Designing a minibinder against a FabA-like protein

An aspartate stands out from a helix of the target, where its carboxylate can accept hydrogen bonds from a partner's backbone. Nearby lie a proline among hydrophobic side chains and the edge of a strand. The target is a FabA-like domain-containing protein from Chromatiaceae, and the binder is a helical protein of 84 residues. All structures and changes in binding here come from computational prediction, not from laboratory measurement.

The target sequence is: MQTSRMPTRRISIPLEHPVFEGHFPGRPIMPGSLLIDLVLAAWENSGGDPVTSVPSVKFHRPVAPGDTLVLHFTPTITGTGAGVRFTCLREETLVCSGLLAPQAP

The starting binder is: MSFMEYVLKNVTKEERKALYKEIVEKGKKRGDKESLELVERIESYPPDSFFALAFVVEFLLEIDKLKSPEDIVKFAKEVKKEKQ

Backbone model:
């Protein structure tokens, strides 16, 4: 992280995922592991340094296809060095938060 | 660098099924609301399905506090050995 910018990103949860077909009862909930992959992609697409671990995460509320999330990233220090704190908001409600870090030592 | 892509490439279907069974058992034994809600979501999908694995990985990240895709793969292989 060469500058102290706090990037903000907007992501939309896809209405369809390749594995949703034919097996989707009612209104689906996005698994948190897939949400993390979207967060990682947003961080990398914003020019962020590579991260390979999630030292902590909390899924405060379910996220569904069609939701739009606003992501905030804040540079921080973790137990393994420099990292990033993230929050995911849906219409100002916190739905997910956690830490991203480079590879564990 | 996708958590799920790494996990899918590095665990077998047999390892996924063993992991599914282990996490469902663990979540029910814990009995707290968060664990039971995740178990309910996991059990709504076939054990070898992508979405069952995705919710199992969510459990591992949030509840079991695993931090990396490598740790998740290592855990899955250890579980498979135990259930043989």
């Amino acid at each position: 992280m060469q500058t102290s910018r706090m990037p903000t990103r907007r992501i939309s949860i896809p209405l369809e995922h390749p594995v949703f077909e034919g097996h989707f009862p009612g209104r689906p909930i996005m698994p948190g592991s897939l949400l993390i992959d979207l967060v990682l992609a947003a961080w990398e697409n914003s020019g962020g340094d590579p991260v390979t671990s999630v030292p902590s995460v909390k899924f405060h509320r379910p996220v569904a296809p069609g939701d739009t999330l606003v992501l905030h990233f804040t540079p921080t220090i973790t137990g393994t060095g420099a990292g990033v704190r993230f929050t995911c908001l849906r219409e100002e409600t916190l739905v997910c938060s956690g830490l991203l870090a480079p590879q564990a030592p | 660098m996708s958590f799920m892509e790494y996990v899918l490439k590095n665990v077998t279907k047999e390892e996924r099924k063993a992991l599914y069974k282990e996490i469902v058992e663990k979540g029910k034994k814990r009995g707290d609301k968060e664990s039971l809600e995740l178990v309910e979501r996991i059990e709504s999908y076939p054990p070898d399905s992508f979405f069952a694995l995705a919710f199992v990985v969510e459990f591992l990240l949030e509840i079991d506090k695993l931090k990396s895709p490598e740790d998740i793969v290592k855990f899955a292989k250890e579980v498979k050995k135990e259930k043989q």

In the starting model, target Asp37 hydrogen-bonds to binder Ser2 and to the backbone of Phe3 and Met4, at the start of the first helix. The ring of binder Phe3 rests against target Ile36 and Val54. On the binder's fourth helix, Phe50, Phe51, Ala54 and Phe55 cover the hydrophobic patch around target Val19 and Pro31. Further along, binder Glu58 and Glu62 hydrogen-bond to the target backbone, as does the main chain of Lys67 in the following loop. Each trial starts from the best design so far and is compared with it.

Trial 1 is F51M/K80Y, and the modelled interface improves. Binder Phe51 touches target Val19, Phe20, Phe24, Pro31 and Leu34, whereas methionine keeps to Val19 and Pro31. A flexible hydrophobic chain may settle into this patch more easily than a rigid ring. Position 80, in the fifth helix, has no lasting target contact with either side chain, although binder Glu70 gains a hydrogen bond to target Gln103. The credit cannot be divided, and both changes are carried forward.

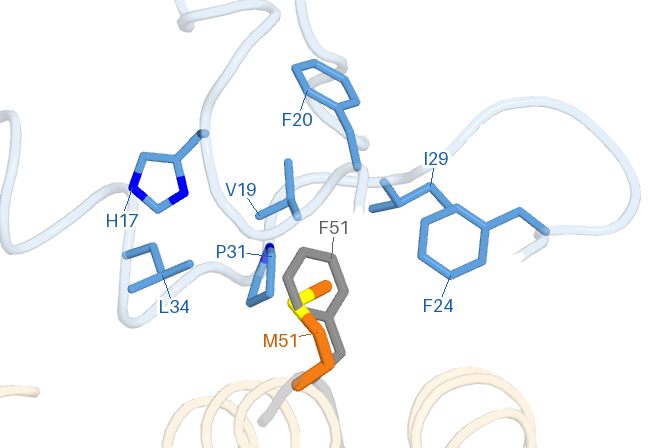
F51M is shown with the old side chain in gray, the new one in orange, and target residues including Val19, Phe20 and Pro31 in blue. These views use one predicted model apiece and draw its polar contacts as dashes; the text counts only contacts that most of the models share.

In trial 2, F3N/R41L, predicted binding is greatly reduced. Binder Phe3 lies against target Val54, and Arg41, in the third helix, against target Ile29. The variant cannot be placed reliably, so its contacts are unknown. Asparagine could still offer its backbone to target Asp37, but it is a poor substitute for a hydrophobic ring. The shorter leucine may add to the loss.

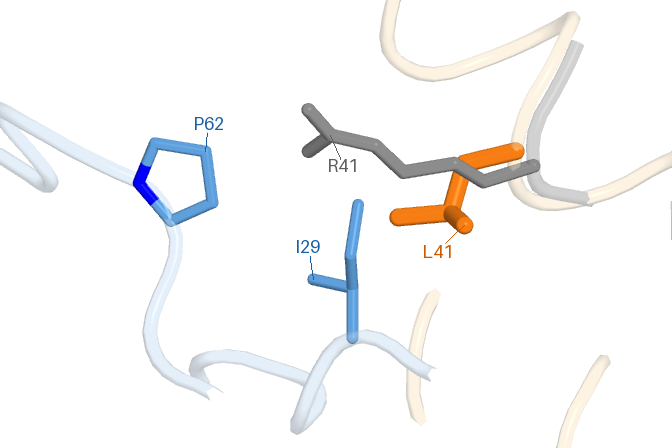
R41L is laid onto the earlier design's pose, near target Ile29 and Pro62.

Trial 3, D48E/K83R, is strongly disfavored by the calculation. Neither binder Asp48, in the loop before the fourth helix, nor Lys83, in the fifth helix, holds a contact with the target, and both changes preserve charge. Even so, the binder's position becomes uncertain. The contacts do not explain this result.

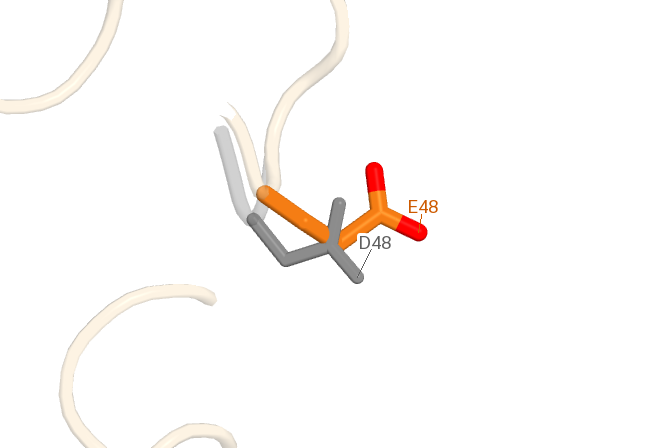
D48E is laid onto the earlier pose, with no target residue close enough to draw.

With R41K/F50D in trial 4, predicted binding is essentially unchanged. Binder Lys41 only grazes target Ile29, and Asp50 touches target Val19 where the phenylalanine touched Leu34. Elsewhere, binder Ser2 and Phe3 lose their packing against target Asp37 and Val54 respectively, and the hydrogen bond to target Gln103 disappears. Positions 41 and 50 appear to allow some latitude, at least as a pair, but the changes are not kept.

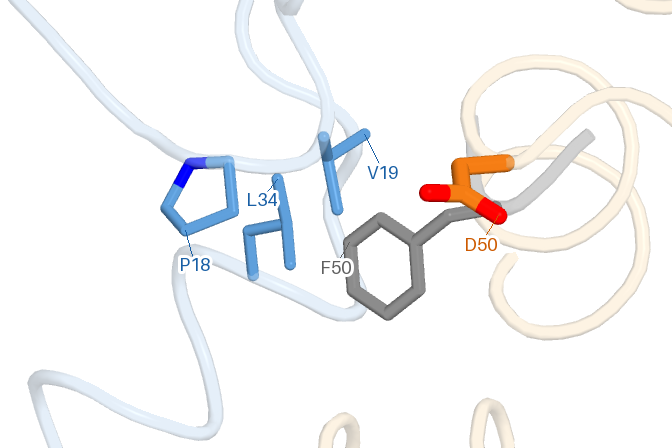
F50D appears beside target Pro18, Val19 and Leu34.

Trial 5 makes Y45V/E58V, and the modelled interface deteriorates sharply. Binder loop position 45 touches target Phe24 with either side chain. Binder Val58 sits against target Pro31, Gly32, Ser33 and Phe59, but cannot make the glutamate's hydrogen bond to the Gly32 backbone. Covering a polar backbone group without giving it a partner is usually costly, and may outweigh the added packing. The binder also loses the contacts of Phe3 with target Val54 and of Glu70 with target Gln103.

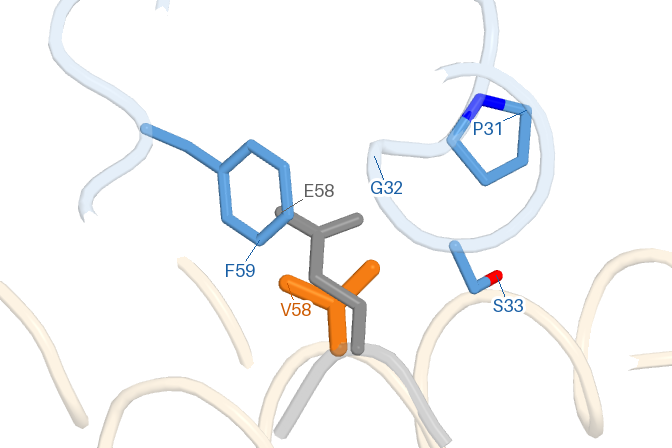
E58V is shown among target Pro31, Gly32, Ser33 and Phe59.

The variant in trial 6, F3H/K67M, is predicted to bind much worse. Binder Phe3 and Lys67 both lean on target Val54, and the lysine also meets target Pro55. No dependable arrangement emerges after the changes. The hydrogen bonds at both positions use the main chain, so altered side-chain packing is the likelier cause, perhaps because histidine is smaller and more polar than phenylalanine.

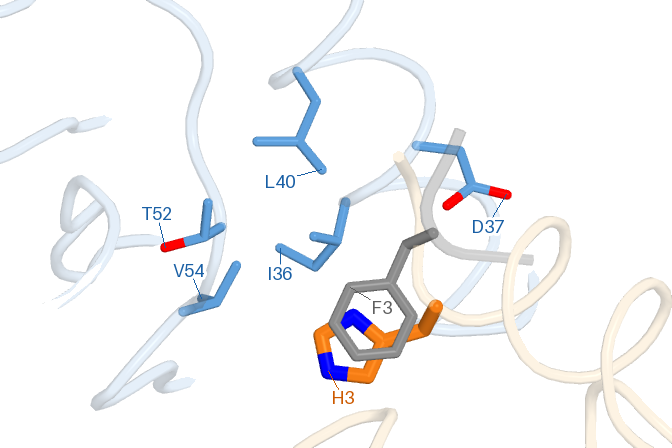
F3H is shown with target Ile36, Asp37, Leu40 and Val54.

Predicted affinity decreases steeply in trial 7, A54F/E62K. Binder Ala54 lies against target Pro31, close enough for its backbone to hydrogen-bond to target Ser33, so a ring probably has no room there. Binder Glu62 forms a salt bridge with target Lys58 and accepts a hydrogen bond from the backbone of target Phe59, and a lysine side chain can do neither. Either change could explain why the model finds no convincing complex.

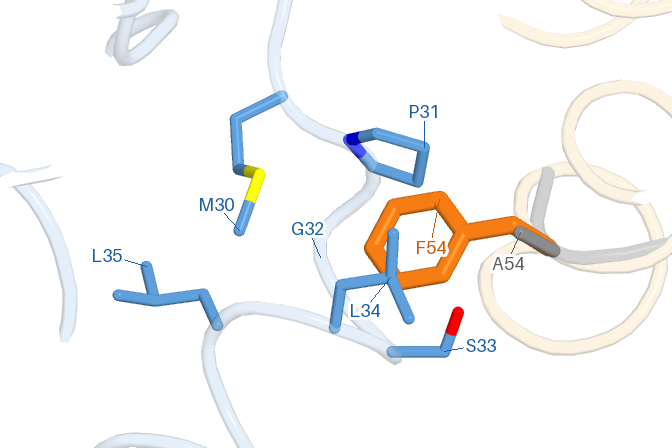
A54F is overlaid on the earlier pose, next to target Pro31, Gly32 and Ser33.

Trial 8, L61W/K67Y, is also predicted to bind far worse. Binder Leu61, in the fourth helix, only brushes target Val54 and Val57, while Lys67 pairs backbone to backbone with that same Val54. The variant has no well-defined placement. A light contact need not mean there is space to fill, and the bulky rings may push the paired backbones apart.

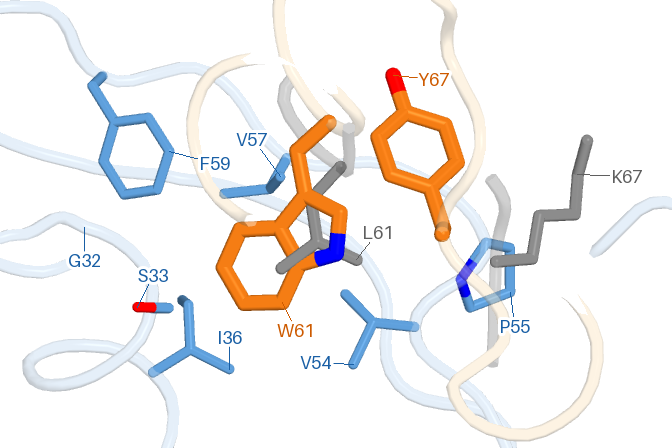
L61W and K67Y are shown near target Val54, Pro55 and Val57.

The calculation strongly disfavors trial 9, S2D/E62S, and leaves its binding geometry unresolved. At position 2, the binder's hydrogen-bond partner for target Asp37 becomes another carboxylate, which would be expected to repel it. At position 62, serine has no charge to pair with target Lys58 and is probably too short to reach the backbone of target Phe59.

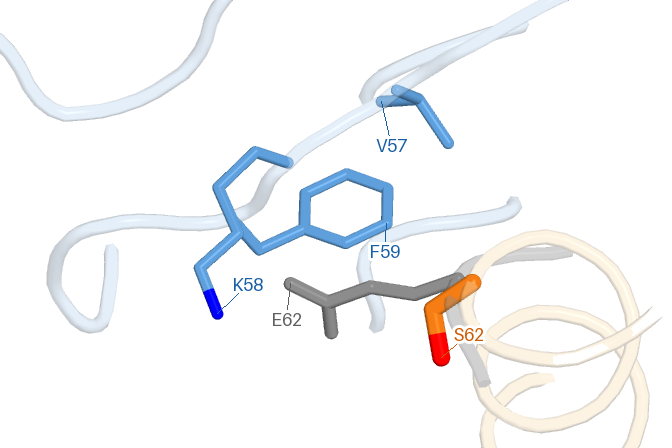
E62S is laid onto the earlier pose, alongside target Val57, Lys58 and Phe59.

In trial 10, R16K/K83R, predicted affinity increases. Binder positions 16 and 83, in the second and fifth helices, make no persistent target contact before or after, so the contacts offer no explanation. Both changes are carried forward. K83R was also part of trial 3, which suggests that the loss there came from D48E or from that particular combination.

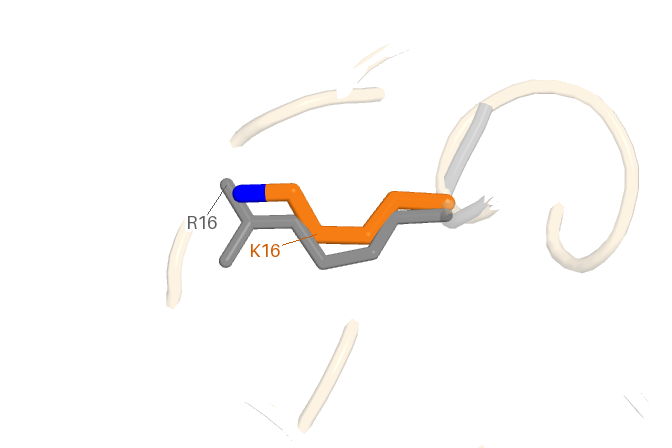
R16K is shown with no target residue near enough to draw.

Trial 11 introduces F3S/F50Y, and predicted binding is much reduced. In the best design so far, binder Phe3 nestles among target Ile36, Leu40 and Val54, and binder Phe50 meets target His17, Val19 and Leu34. The variant's own contacts cannot be trusted. Since position 50 accepted aspartate in trial 4, suspicion falls mainly on the small, polar serine, though the tyrosine is not cleared.

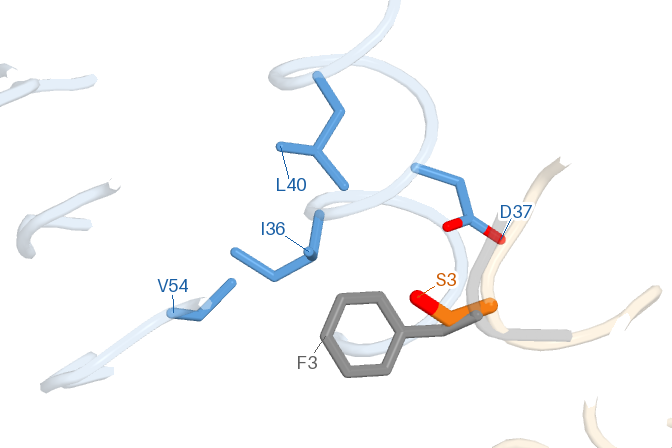
F3S is overlaid on the earlier pose, with target Ile36, Asp37, Leu40 and Val54.

The modelled interface deteriorates severely in trial 12, V24I/E62K. Binder Val24, in the second helix, has no regular contact with the target, whereas Glu62 lies along target Val57, Lys58 and Phe59. The variant finds no clear place on the target. Charge reversal is the likely reason, since it would turn the salt bridge into a repulsion and remove the hydrogen bond to the strand.

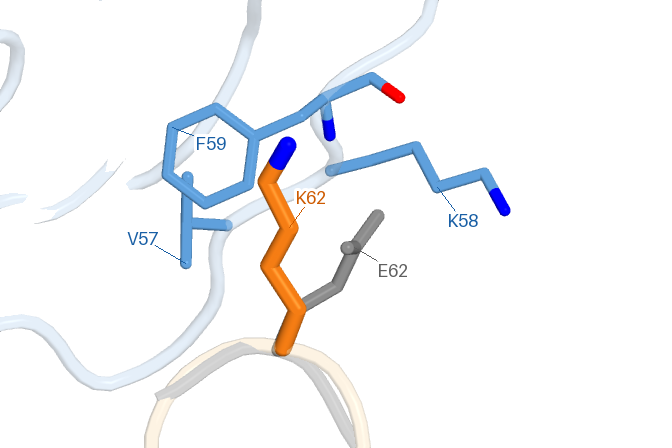
E62K is laid onto the earlier pose, facing target Val57, Lys58 and Phe59.

Trial 13, M51F/R83K, restores two starting residues and is predicted to bind far worse. Binder position 51 touches target Phe20 and Pro31 with either side chain, and position 83 stays out of the interface. The outcome agrees with trials 1 and 10, but the contacts do not account for it, and either reversal could be responsible.

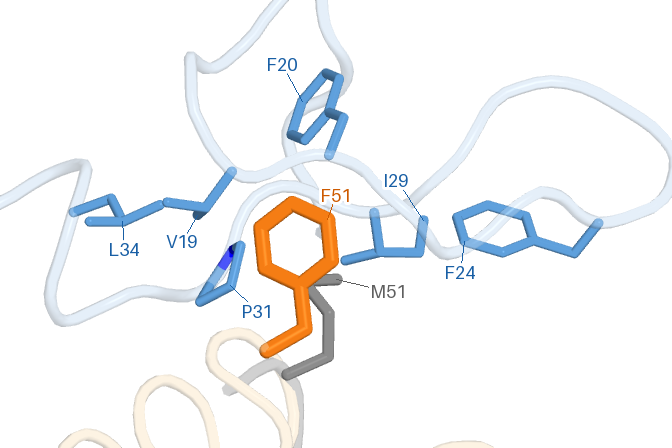
M51F is shown among target Val19, Phe20, Phe24 and Pro31.

For F55R/E62D in trial 14, predicted affinity decreases greatly, and no reliable complex is obtained. Binder Phe55 covers target Ile29 and Pro31, a nonpolar surface that offers little to a charged arginine. Aspartate at binder position 62 keeps the negative charge but is one carbon shorter, and may fail to reach both target Lys58 and the Phe59 backbone.

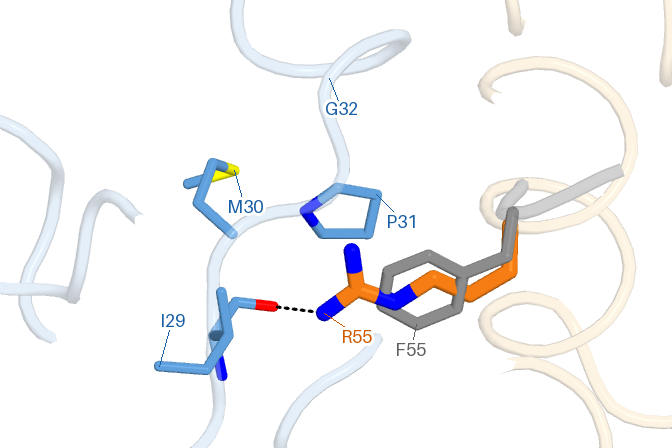
F55R is overlaid on the earlier pose, beside target Ile29, Met30 and Pro31.

Trial 15, F3E/E62K, is heavily disfavored by the calculation, with the binder's placement again in doubt. Glutamate at position 3 would bring a negative charge onto target Ile36, Leu40 and Val54, next to the acidic Asp37. Lysine at position 62 would face target Lys58. Each change thus sets like charges together, and either might be enough.

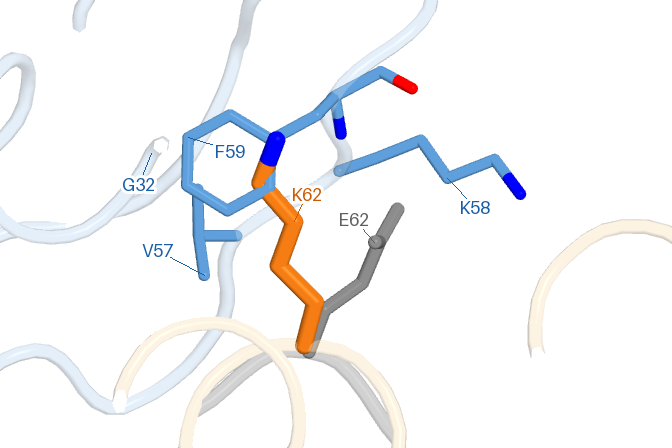
E62K is laid onto the earlier pose, with target Gly32, Val57, Lys58 and Phe59.

With E58L/K67I in trial 16, predicted binding is sharply reduced, and the new contacts cannot be determined. Like valine in trial 5, leucine at binder position 58 has no side-chain acceptor for the backbone of target Gly32. The branched isoleucine may also disturb the binder loop where it runs along target Val54 and Pro55.

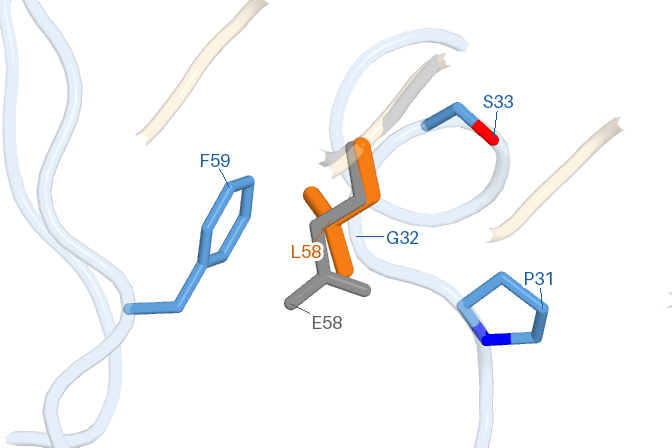
E58L is overlaid on the earlier pose, near target Pro31, Gly32, Ser33 and Phe59.

Trial 17 makes Y6K/S44N, and the modelled interface improves. Binder Tyr6, in the first helix, has no sustained target contact, and the lysine just reaches target Thr52. Position 44, at the end of the third helix, stays clear of the target. Binder Met4 gains packing against target Asp37, which may reflect a small settling of the first helix, though neither change can be singled out. Both are kept.

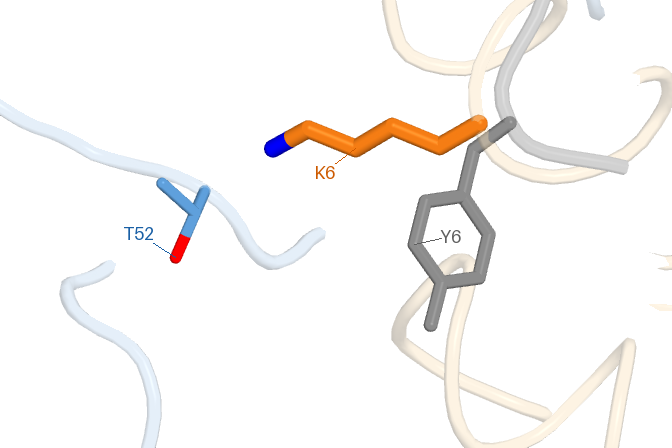
Y6K is shown near target Thr52.

The best design overall comes from trial 17. It carries Y6K/R16K/S44N/F51M/K80Y/K83R, has a confidently modelled interface, and is predicted to bind far better than the starting binder.

Its sequence is: MSFMEKVLKNVTKEEKKALYKEIVEKGKKRGDKESLELVERIENYPPDSFMALAFVVEFLLEIDKLKSPEDIVKFAKEVYKERQ

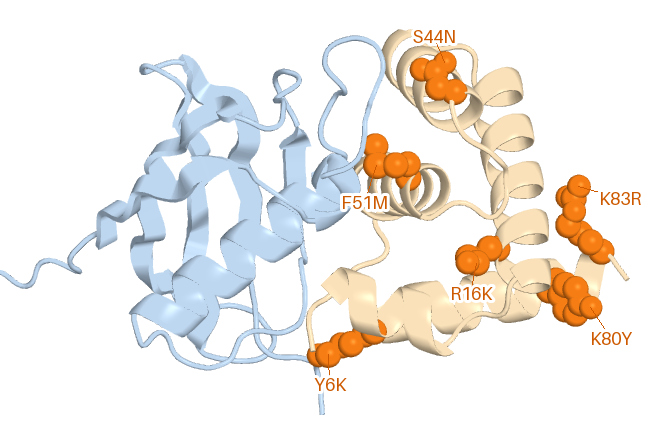
The whole final complex is shown with the target in pale blue, the binder in pale orange, and the side chains that differ from the start as orange spheres.

For this target, the predictions favor a binder that combines hydrophobic cover with well-placed hydrogen bonds. The start of the first helix should meet target Asp37 through Ser2 and the backbone of residues 3 and 4, with a hydrophobic ring at position 3 against target Leu40 and Val54. Glutamates are favored at binder positions 58 and 62, where they reach the backbone of target Gly32 and Phe59, with Glu62 beside the positive target Lys58. Over target Pro31, the preferred binder residues are a flexible Met51, a small Ala54 and an aromatic Phe55, while binder Lys67 keeps its backbone paired with target Val54. Binder positions 41 and 50 seem more forgiving.

The predictions disfavor variants with a polar residue at binder position 3, a nonpolar one at 58, a shortened or positive one at 62, a charge at 2 or 55, bulky rings at 54 or 61, or a replacement for Lys67. Because the changes come in pairs, each of these preferences is an inference. Residues outside the interface also deserve attention, since even conservative changes there shift predicted binding in both directions.